Minibinder design against a GntR family transcriptional regulator from Alphaproteobacteria

Target sequence: MPSPTLSLHDIADFPVVRFRSVAADSGYGPAWCAEMDALIEGGARFVLIYPKAERDETHEDRKVRGAWLKQNKDRLAKVCLGLIVVESDAARRAELEAMLPNLVRAFGTPQVATGSMDEAQVLARRLLAGEALDVV

Starting binder sequence: SLESMTEEELLDYFDELTVKILKYGSILSEAARNPDSGMSEEERRRLERELRRAWREIQRVLEQIERLERNQ

Co-folded model of the target and the binder:
């Protein structure tokens, strides 16, 4: 099992993996990529939950993460059951939901948005129990 | 031209468009909910035009990315 030593991803409740948005300081992209490699190398299936970001991600960090996602699409697909994004604002969540099919086309990871962390955790447990994401 | 861009450049442009779409969509949604927003009809139309252009362009970018992947 992965150890609880990752700085950006909280794995204490593995296989539910939660992103620590508060730890994502500017320039975090390379560390994020290294942690994703470690999660994949662990070989166990998992679900990612990404809560609403407390600050805007820099362009450079988005670019670094996007490149990693493109390069590692197949590796990630073998172990990641999906990415659950938490966006509590209904209007912003609706706009994100409209964009999600394009993000999945670009990067391959199944994605869905929810309105709360509680809903995200329920959905994560359902995915781990074998239910499919209702997304593109 | 999109055809001259590398995959890295296309992904960077895709990201820029995604950020614009989400930002402008949020601004327009907030203005629609808030009668005191102060947004003029001219500004609303400008943002709507920019949003439509960004939505069209993101589809072109995705198509080009997919074309490059097929040619690998």
């Amino acid at each position: 099992m992965p150890s609880p030593t990752l700085s950006l991803h909280d794995i204490a409740d593995f296989p539910v993996v939660r992103f620590r948005s508060v730890a994502a300081d500017s320039g975090y992209g390379p560390a994020w990529c290294a942690e994703m490699d470690a999660l994949i190398e662990g070989g166990a299936r998992f679900v990612l939950i990404y809560p609403k970001a407390e600050r805007d991600e820099t362009h450079e960090d988005r670019k670094v993460r996007g490149a990693w996602l493109k390069q590692n699409k197949d590796r990630l697909a073998k172990v990641c059951l999906g990415l659950i994004v938490v966006e509590s604002d209904a209007a912003r969540r609706a706009e994100l939901e409209a964009m999600l099919p394009n993000l999945v086309r670009a990067f391959g990871t199944p994605q869905v948005a929810t309105g709360s962390m509680d809903e995200a955790q329920v959905l994560a447990r359902r995915l781990l129990a074998g239910e499919a994401l209702d997304v593109v | 031209s999109l055809e001259s861009m590398t995959e890295e450049e296309l992904l960077d442009y895709f990201d820029e468009l995604t950020v614009k779409i989400l930002k402008y969509g949020s601004i327009l949604s907030e203005a629609a909910r808030n009668p005191d927003s102060g947004m003029s009809e001219e500004e609303r139309r400008r943002l709507e035009r920019e949003l439509r252009r960004a939505w069209r362009e993101i589809q072109r970018v995705l198509e080009q990315i997919e074309r490059l992947e097929r040619n690998q």

All structures here were computed, and every effect on binding is a prediction from how the modelled interface was rated, with nothing measured.

The first mutant was Q59Y/E66G, on the binder's second helix. Q59 had hydrogen-bonded to the target's N102 and R105, and E66 had formed a salt bridge with that same arginine. The pair came out far behind the starting design in the prediction, with no reliable placement on the target. A ring at 59 may have been too bulky, and glycine tends to loosen a helix, but the two effects could not be separated.

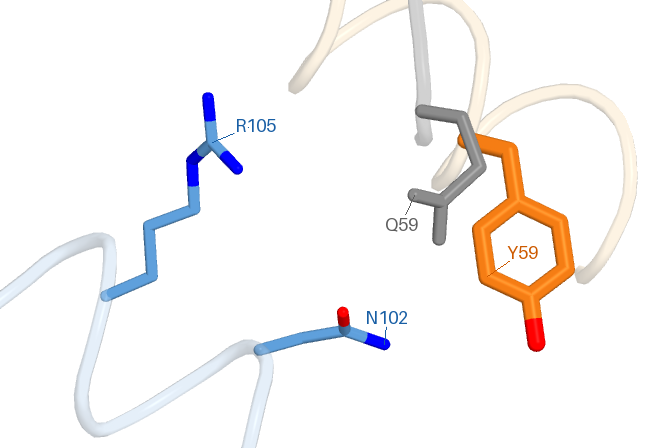
Q59Y beside the target's N102 and R105, with the old side chain in gray, the new one in orange and target residues in blue. Here and below, any dashes link polar atoms that lie close in one sampled model; the description keeps to bonds found in a majority of the models.

D12Q/E69D changed a residue on each helix. D12 had made a hydrogen bond to the target's H59, while E69 had lain against the target's K70 in a salt bridge. In the prediction this mutant fell far behind the start, and its binding position was uncertain. Removing the charge at 12 or shortening the acid's reach at 69 could each have been responsible.

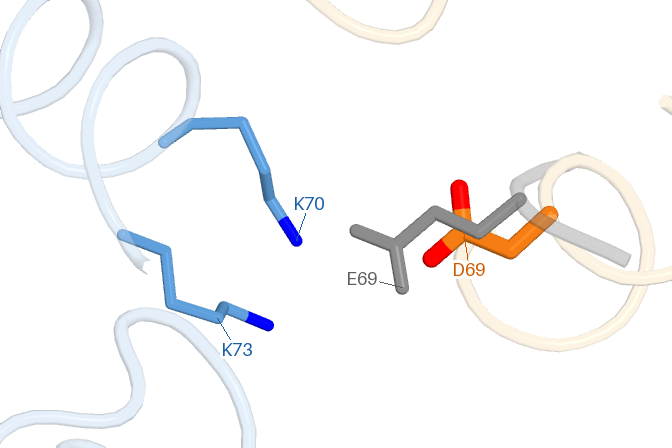
E69D near the target's K70 and K73, with the mutant overlaid on the earlier design's pose.

F14M replaced a first-helix phenylalanine that had nestled among the target's N102, L103, A106 and F107. It came out far behind in the prediction. No convincing complex emerged, which suggested that a flexible methionine, although hydrophobic, could not stand in for a broad, rigid ring on this largely nonpolar patch.

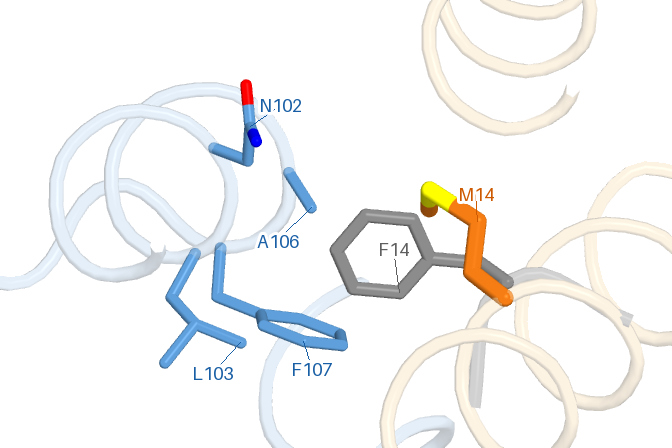
F14M among the target's N102, L103, A106 and F107, with the mutant superimposed on the earlier design's pose.

S29R lengthened a serine farther along the first helix that had only grazed the target's A91 and E95. The prediction put this mutant ahead, and it became the current lead. The arginine lay along the target's A91, A94 and E95 and formed a salt bridge with E95. Its long stem probably covered surface that serine could not reach, while bringing a positive charge to an acidic partner.

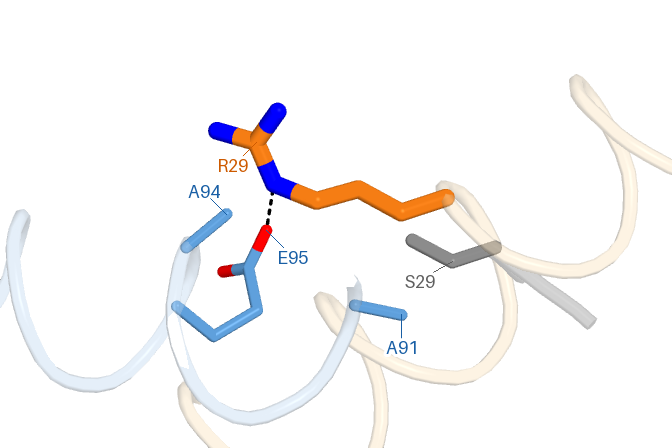
S29R with the target's A91, A94 and E95.

In D15E/E63A, the binder lost D15, which had hydrogen-bonded to the target's H59 and rested on R62 in a salt bridge, and E63, which had just brushed the target's R105. The mutant ended far behind the current lead in the prediction. E15 still touched R62 but made neither polar interaction, and A63 remained marginal. The binder's E16 now met the target's H59, and its R29 pressed against the target's R92, a like charge. The longer acid at 15 may have had the wrong geometry, though it was not tried alone.

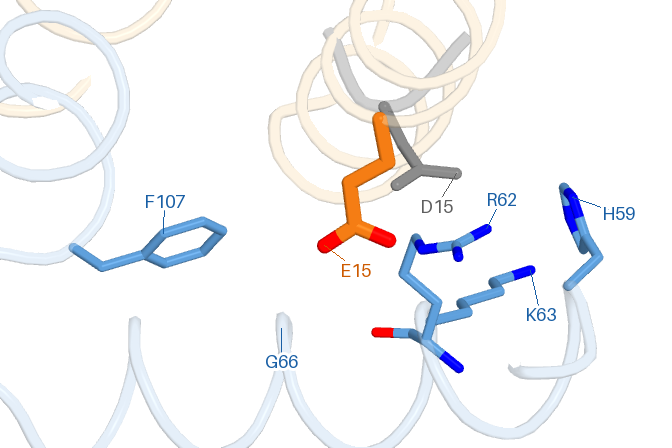
D15E among the target's H59, R62, K63, G66 and F107.

Q59W put tryptophan in place of the glutamine that hydrogen-bonded to the target's N102 and R105. This swap landed far behind the current lead in the prediction and yielded no dependable pose. Taken with the earlier tyrosine mutant, it suggested that a large aromatic side chain fitted poorly here.

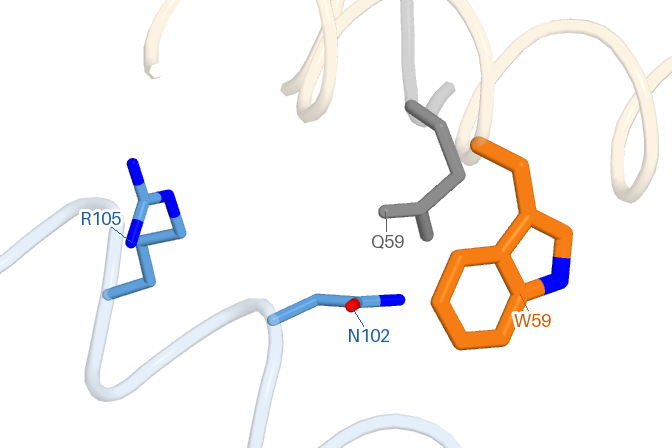
Q59W next to the target's N102 and R105.

S26T/I65M altered two residues with only faint contacts, S26 near the target's A91, R92 and E95, and I65 near its K70. Together they came out ahead in the prediction, and both joined R29 in the current lead. T26 settled against the target's A91 and R92, while M65 only skimmed K70 and A106. The binder's L11 also gained contact with the target's G66 and A67, and its E69 gained a salt bridge to K73. Threonine's extra methyl group may have improved the fit, but with changes so widespread, neither swap could be credited alone.

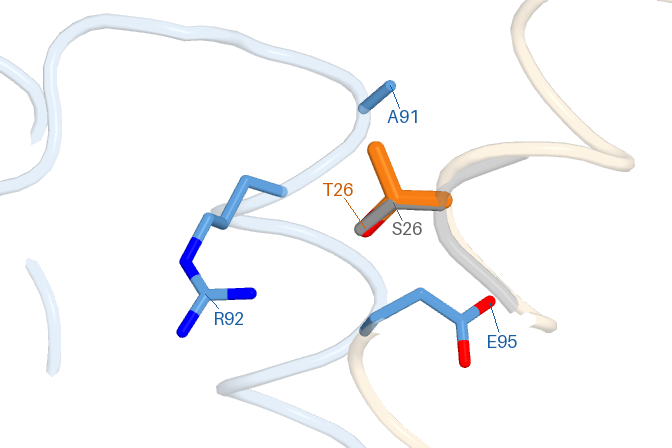
S26T beside the target's A91, R92 and E95.

L11E/D15V exchanged polar and nonpolar character on the first helix. L11 had covered the target's G66, A67, K70 and F107, and D15 had leaned on R62 in a salt bridge. The prediction left this mutant far behind the current lead. E11 kept only K70, now as a salt-bridge partner, and the binder's E7 paired with that lysine too. V15 touched R62 without any charge pairing. The new salt bridges apparently could not make up for losing the leucine's packing, the aspartate's charge, or both.

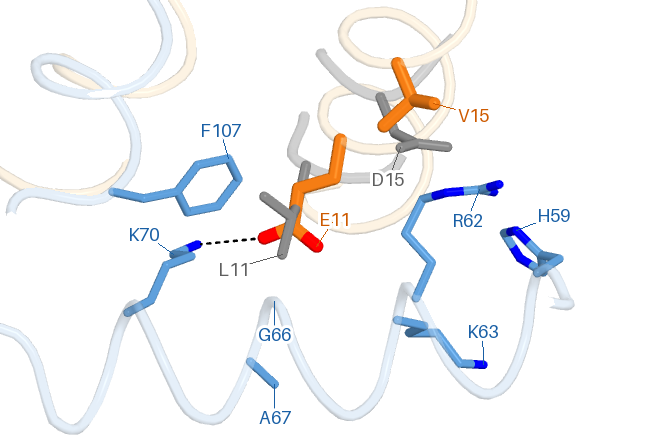
L11E and D15V with the target's H59, R62, K63, G66, A67, K70 and F107.

Q59N shortened the glutamine that reached the target's N102 and R105 with hydrogen bonds. It came out about level in the prediction, so the current lead stood. N59 scarcely reached either residue, and the binder's L11 lost touch with the target's K70. The hydrogen bonds at 59 thus looked dispensable, making bulk the likelier trouble with tryptophan.

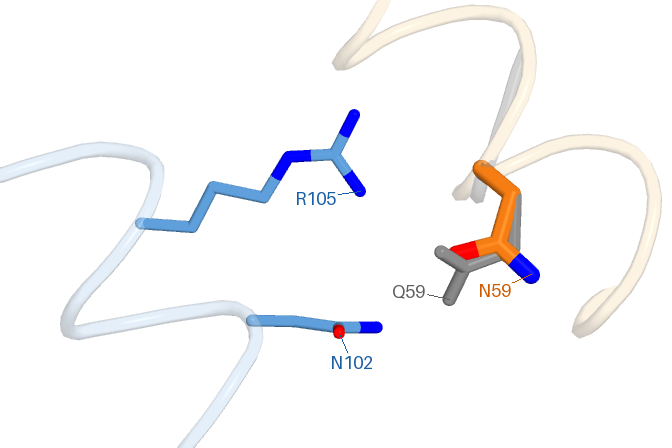
Q59N near the target's N102 and R105.

L11K/V19I involved the leucine lying across the target's G66, A67, K70 and F107, and a valine that had rested on its R62. The mutant finished far behind in the prediction and could not be placed with confidence. Lysine would have brought a charge onto nonpolar surface and near the like-charged K70. That fitted the result with glutamate at 11, although both mutants carried a second swap.

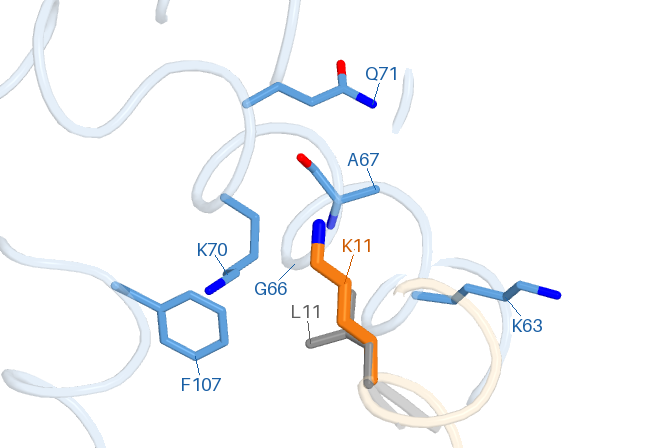
L11K near the target's K63, G66, A67, K70, Q71 and F107, with the mutant overlaid on the earlier design's pose.

E66Y replaced the glutamate that formed a salt bridge with the target's R105. In the prediction it trailed far behind the current lead. The tyrosine made only glancing contact with R105, so it gave up the charge pair without supplying close packing. Whether that accounted for so large a drop was unclear.

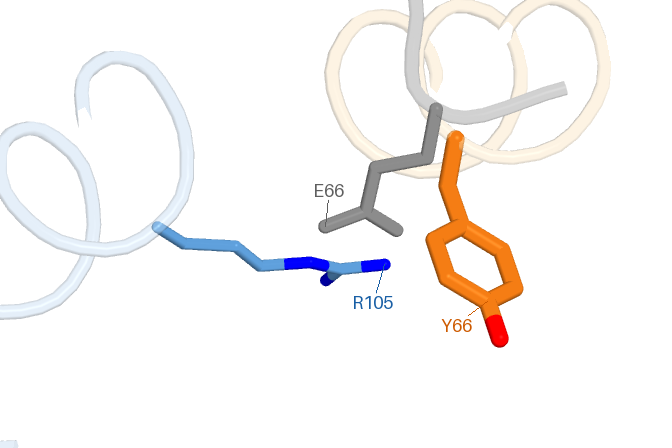
E66Y beside the target's R105.

R29L/E69Q removed charges at opposite ends of the interface. R29 had lain on the target's A91, A94 and E95, with a salt bridge to E95, and E69 had paired with its K70 and K73. This mutant came out far behind in the prediction, without a trustworthy pose. The lost charge pairs were a plausible cause, though the design had bound in the model with serine at 29, so that salt bridge alone seemed an incomplete explanation.

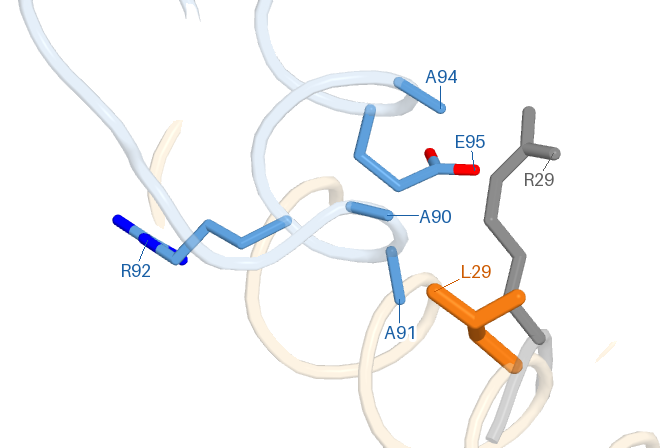
R29L near the target's A90, A91, R92, A94 and E95, with the mutant superimposed on the earlier design's pose.

I58H changed a second-helix isoleucine that had rested on the target's M99. The swap moved ahead in the prediction and was kept in the current lead. H58 preserved the M99 contact and also reached the target's N102, packing against it and forming a hydrogen bond. The neighboring binder residue Q59 lost its hydrogen bonds to N102 and R105. Histidine probably suited this boundary because its ring could lie on the methionine while a ring nitrogen engaged the asparagine.

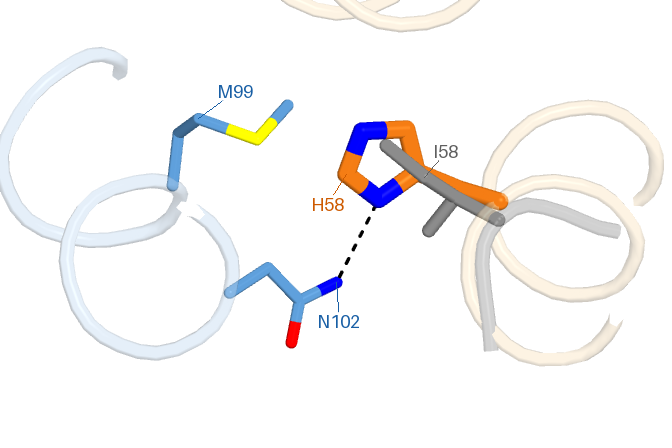
I58H with the target's M99 and N102.

F14V shrank the phenylalanine that sat on the target's L103, A106 and F107. The prediction placed it far behind the current lead, with no well-defined binding position. Valine was probably too short to fill the space, and it favors helices less. As with methionine, being hydrophobic did not appear to be enough.

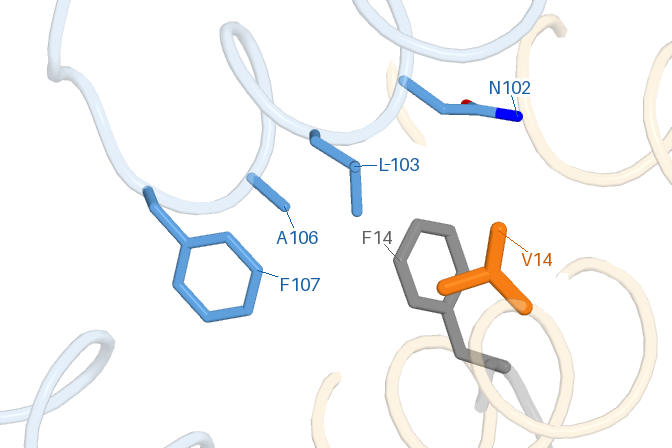
F14V among the target's N102, L103, A106 and F107.

G25H added a side chain to a first-helix position that had hardly met the target's E95. It came out roughly even in the prediction and was not kept. H25 lay against E95, and the binder's F14 and V19 picked up the target's N102 and R62. However, L22 slipped off the target's E95, T26 left A91 and R92, and R29 drew near the like-charged R92. The gains and losses seemed to cancel.

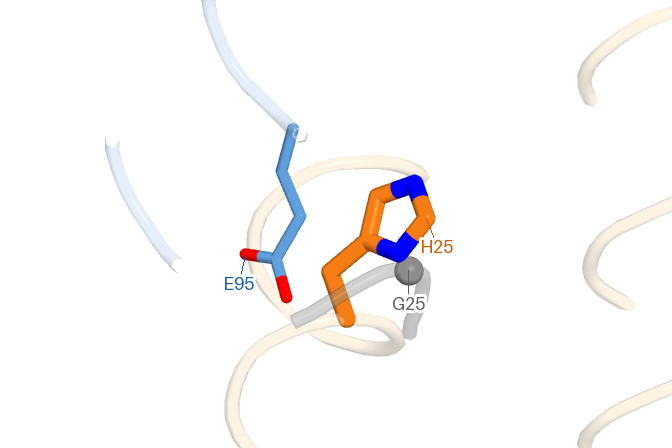
G25H beside the target's E95.

E66L put leucine in place of the acid paired with the target's R105. Neither ahead nor behind in the prediction, it left the current lead unchanged. L66 packed against R105, presumably trading the salt bridge for nonpolar contact of similar value. Tyrosine's poor result therefore seemed to reflect a poor fit more than the missing charge alone.

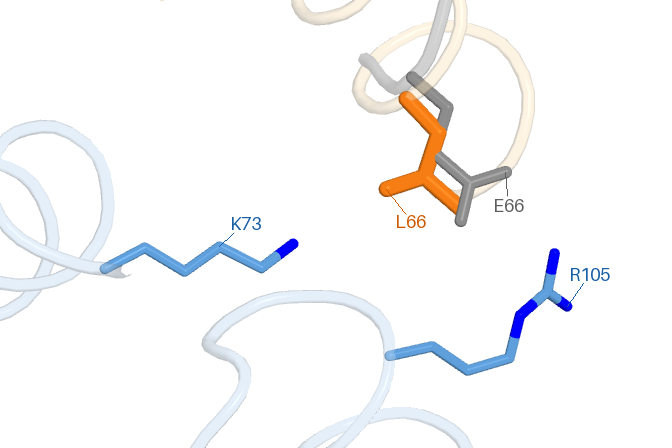
E66L with the target's K73 and R105.

E7Y changed a glutamate near the start of the first helix, which by then had only a slight contact with the target's K70. The prediction had it about level with the current lead, and it was not carried forward. Y7 lay on K70 and the binder's V19 met the target's R62, but E69 lost its salt bridge to K73. Extra packing at this edge apparently brought no net benefit.

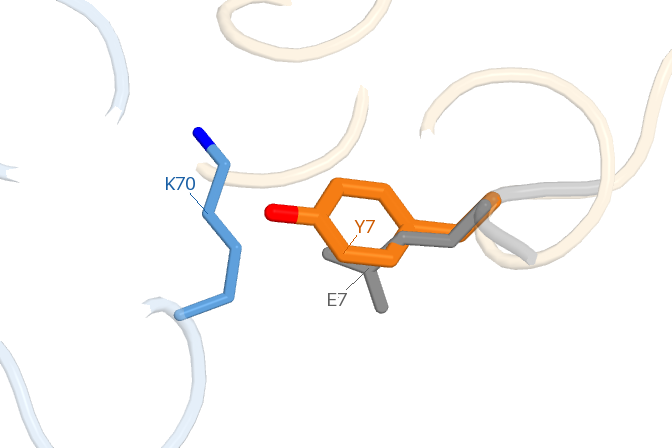
E7Y next to the target's K70.

I21L/T26D changed I21, which had touched the target's M99, and T26, which had rested on its A91 and R92. The mutant came out behind the current lead in the prediction. L21 kept the M99 contact, while D26 formed a salt bridge with R92 but sat close to the target's acidic E95. The binder's R29 shifted off A94 and against the like-charged R92, and L22 lost E95, although V19 gained R62 and E30 moved clear of the target's acidic D89. An acid may have been awkward amid these mixed charges, but a contribution from L21 could not be excluded.

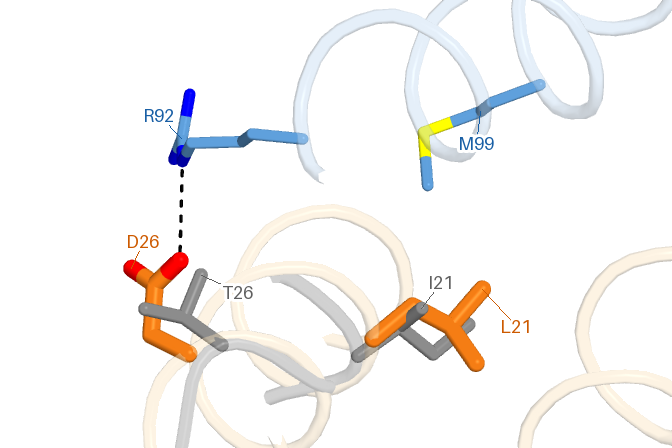
T26D and I21L with the target's R92 and M99, with the old binder overlaid on the new pose.

L62N made a polar residue of the second-helix leucine that lay across the target's N102, R105 and A106. It dropped far behind in the prediction. N62 still touched R105 and A106 and hydrogen-bonded to the backbone of N102, but on the other helix L22 lost the target's E95, and T26 lost A91 and R92. The hydrogen bond was probably a poor exchange for leucine's nonpolar surface, and the distant losses hinted at a shift of the whole binder.

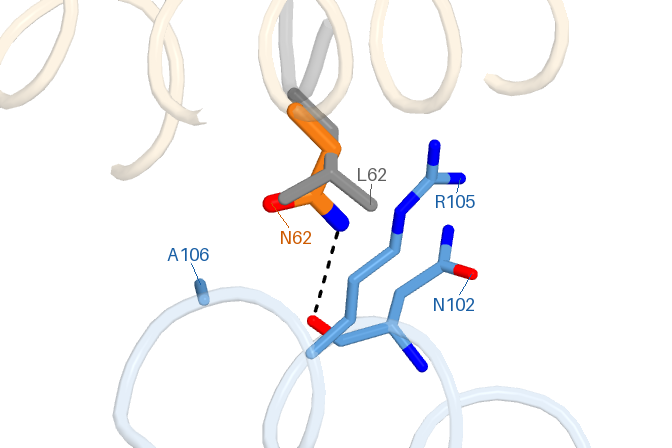
L62N with the target's N102, R105 and A106.

The best design overall carried S26T/S29R/I58H/I65M. It came out far ahead of the start in the prediction, with a confidently modelled interface.

Final binder sequence: SLESMTEEELLDYFDELTVKILKYGTILREAARNPDSGMSEEERRRLERELRRAWREHQRVLEQMERLERNQ

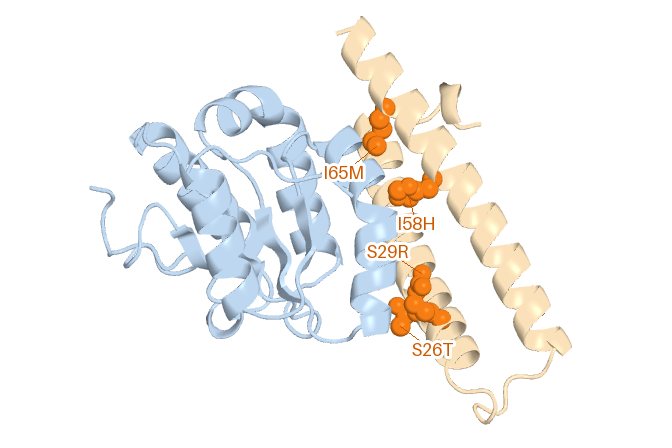
The whole final complex, with the target in pale blue, the binder in pale orange and side chains that differ from the start as orange spheres.

The predictions favored a nonpolar center on the binder, with phenylalanine at 14 over the target's L103, A106 and F107, and leucine at 62 over its N102, R105 and A106. Smaller or more flexible residues at 14 and asparagine at 62 were costly. Leucine at 11, over the target's G66, A67, K70 and F107, also seemed preferable to a charged residue, though that evidence came from double mutants. The binder's T18, I21, L22 and W55 surrounded the target's M99 but were never changed singly. Beside them, histidine at 58 was favored, combining packing with a hydrogen bond to the target's N102.

Around this center, the predictions favored arginine at 29 facing the target's E95, and threonine at 26 together with methionine at 65. The binder's D12 and D15 met the target's H59 and R62, and E69 met its K70 and K73. Every mutant that changed one of these acids fell far behind, always with another swap present, so keeping them was the cautious reading. Position 66 accepted glutamate or leucine against the target's R105, position 59 accepted either amide, and added rings at 7 or 25 made little difference. The predictions argued against large aromatics at 59 and 66, possibly against an acid at 26, and against giving up nonpolar packing in the center for a new polar contact.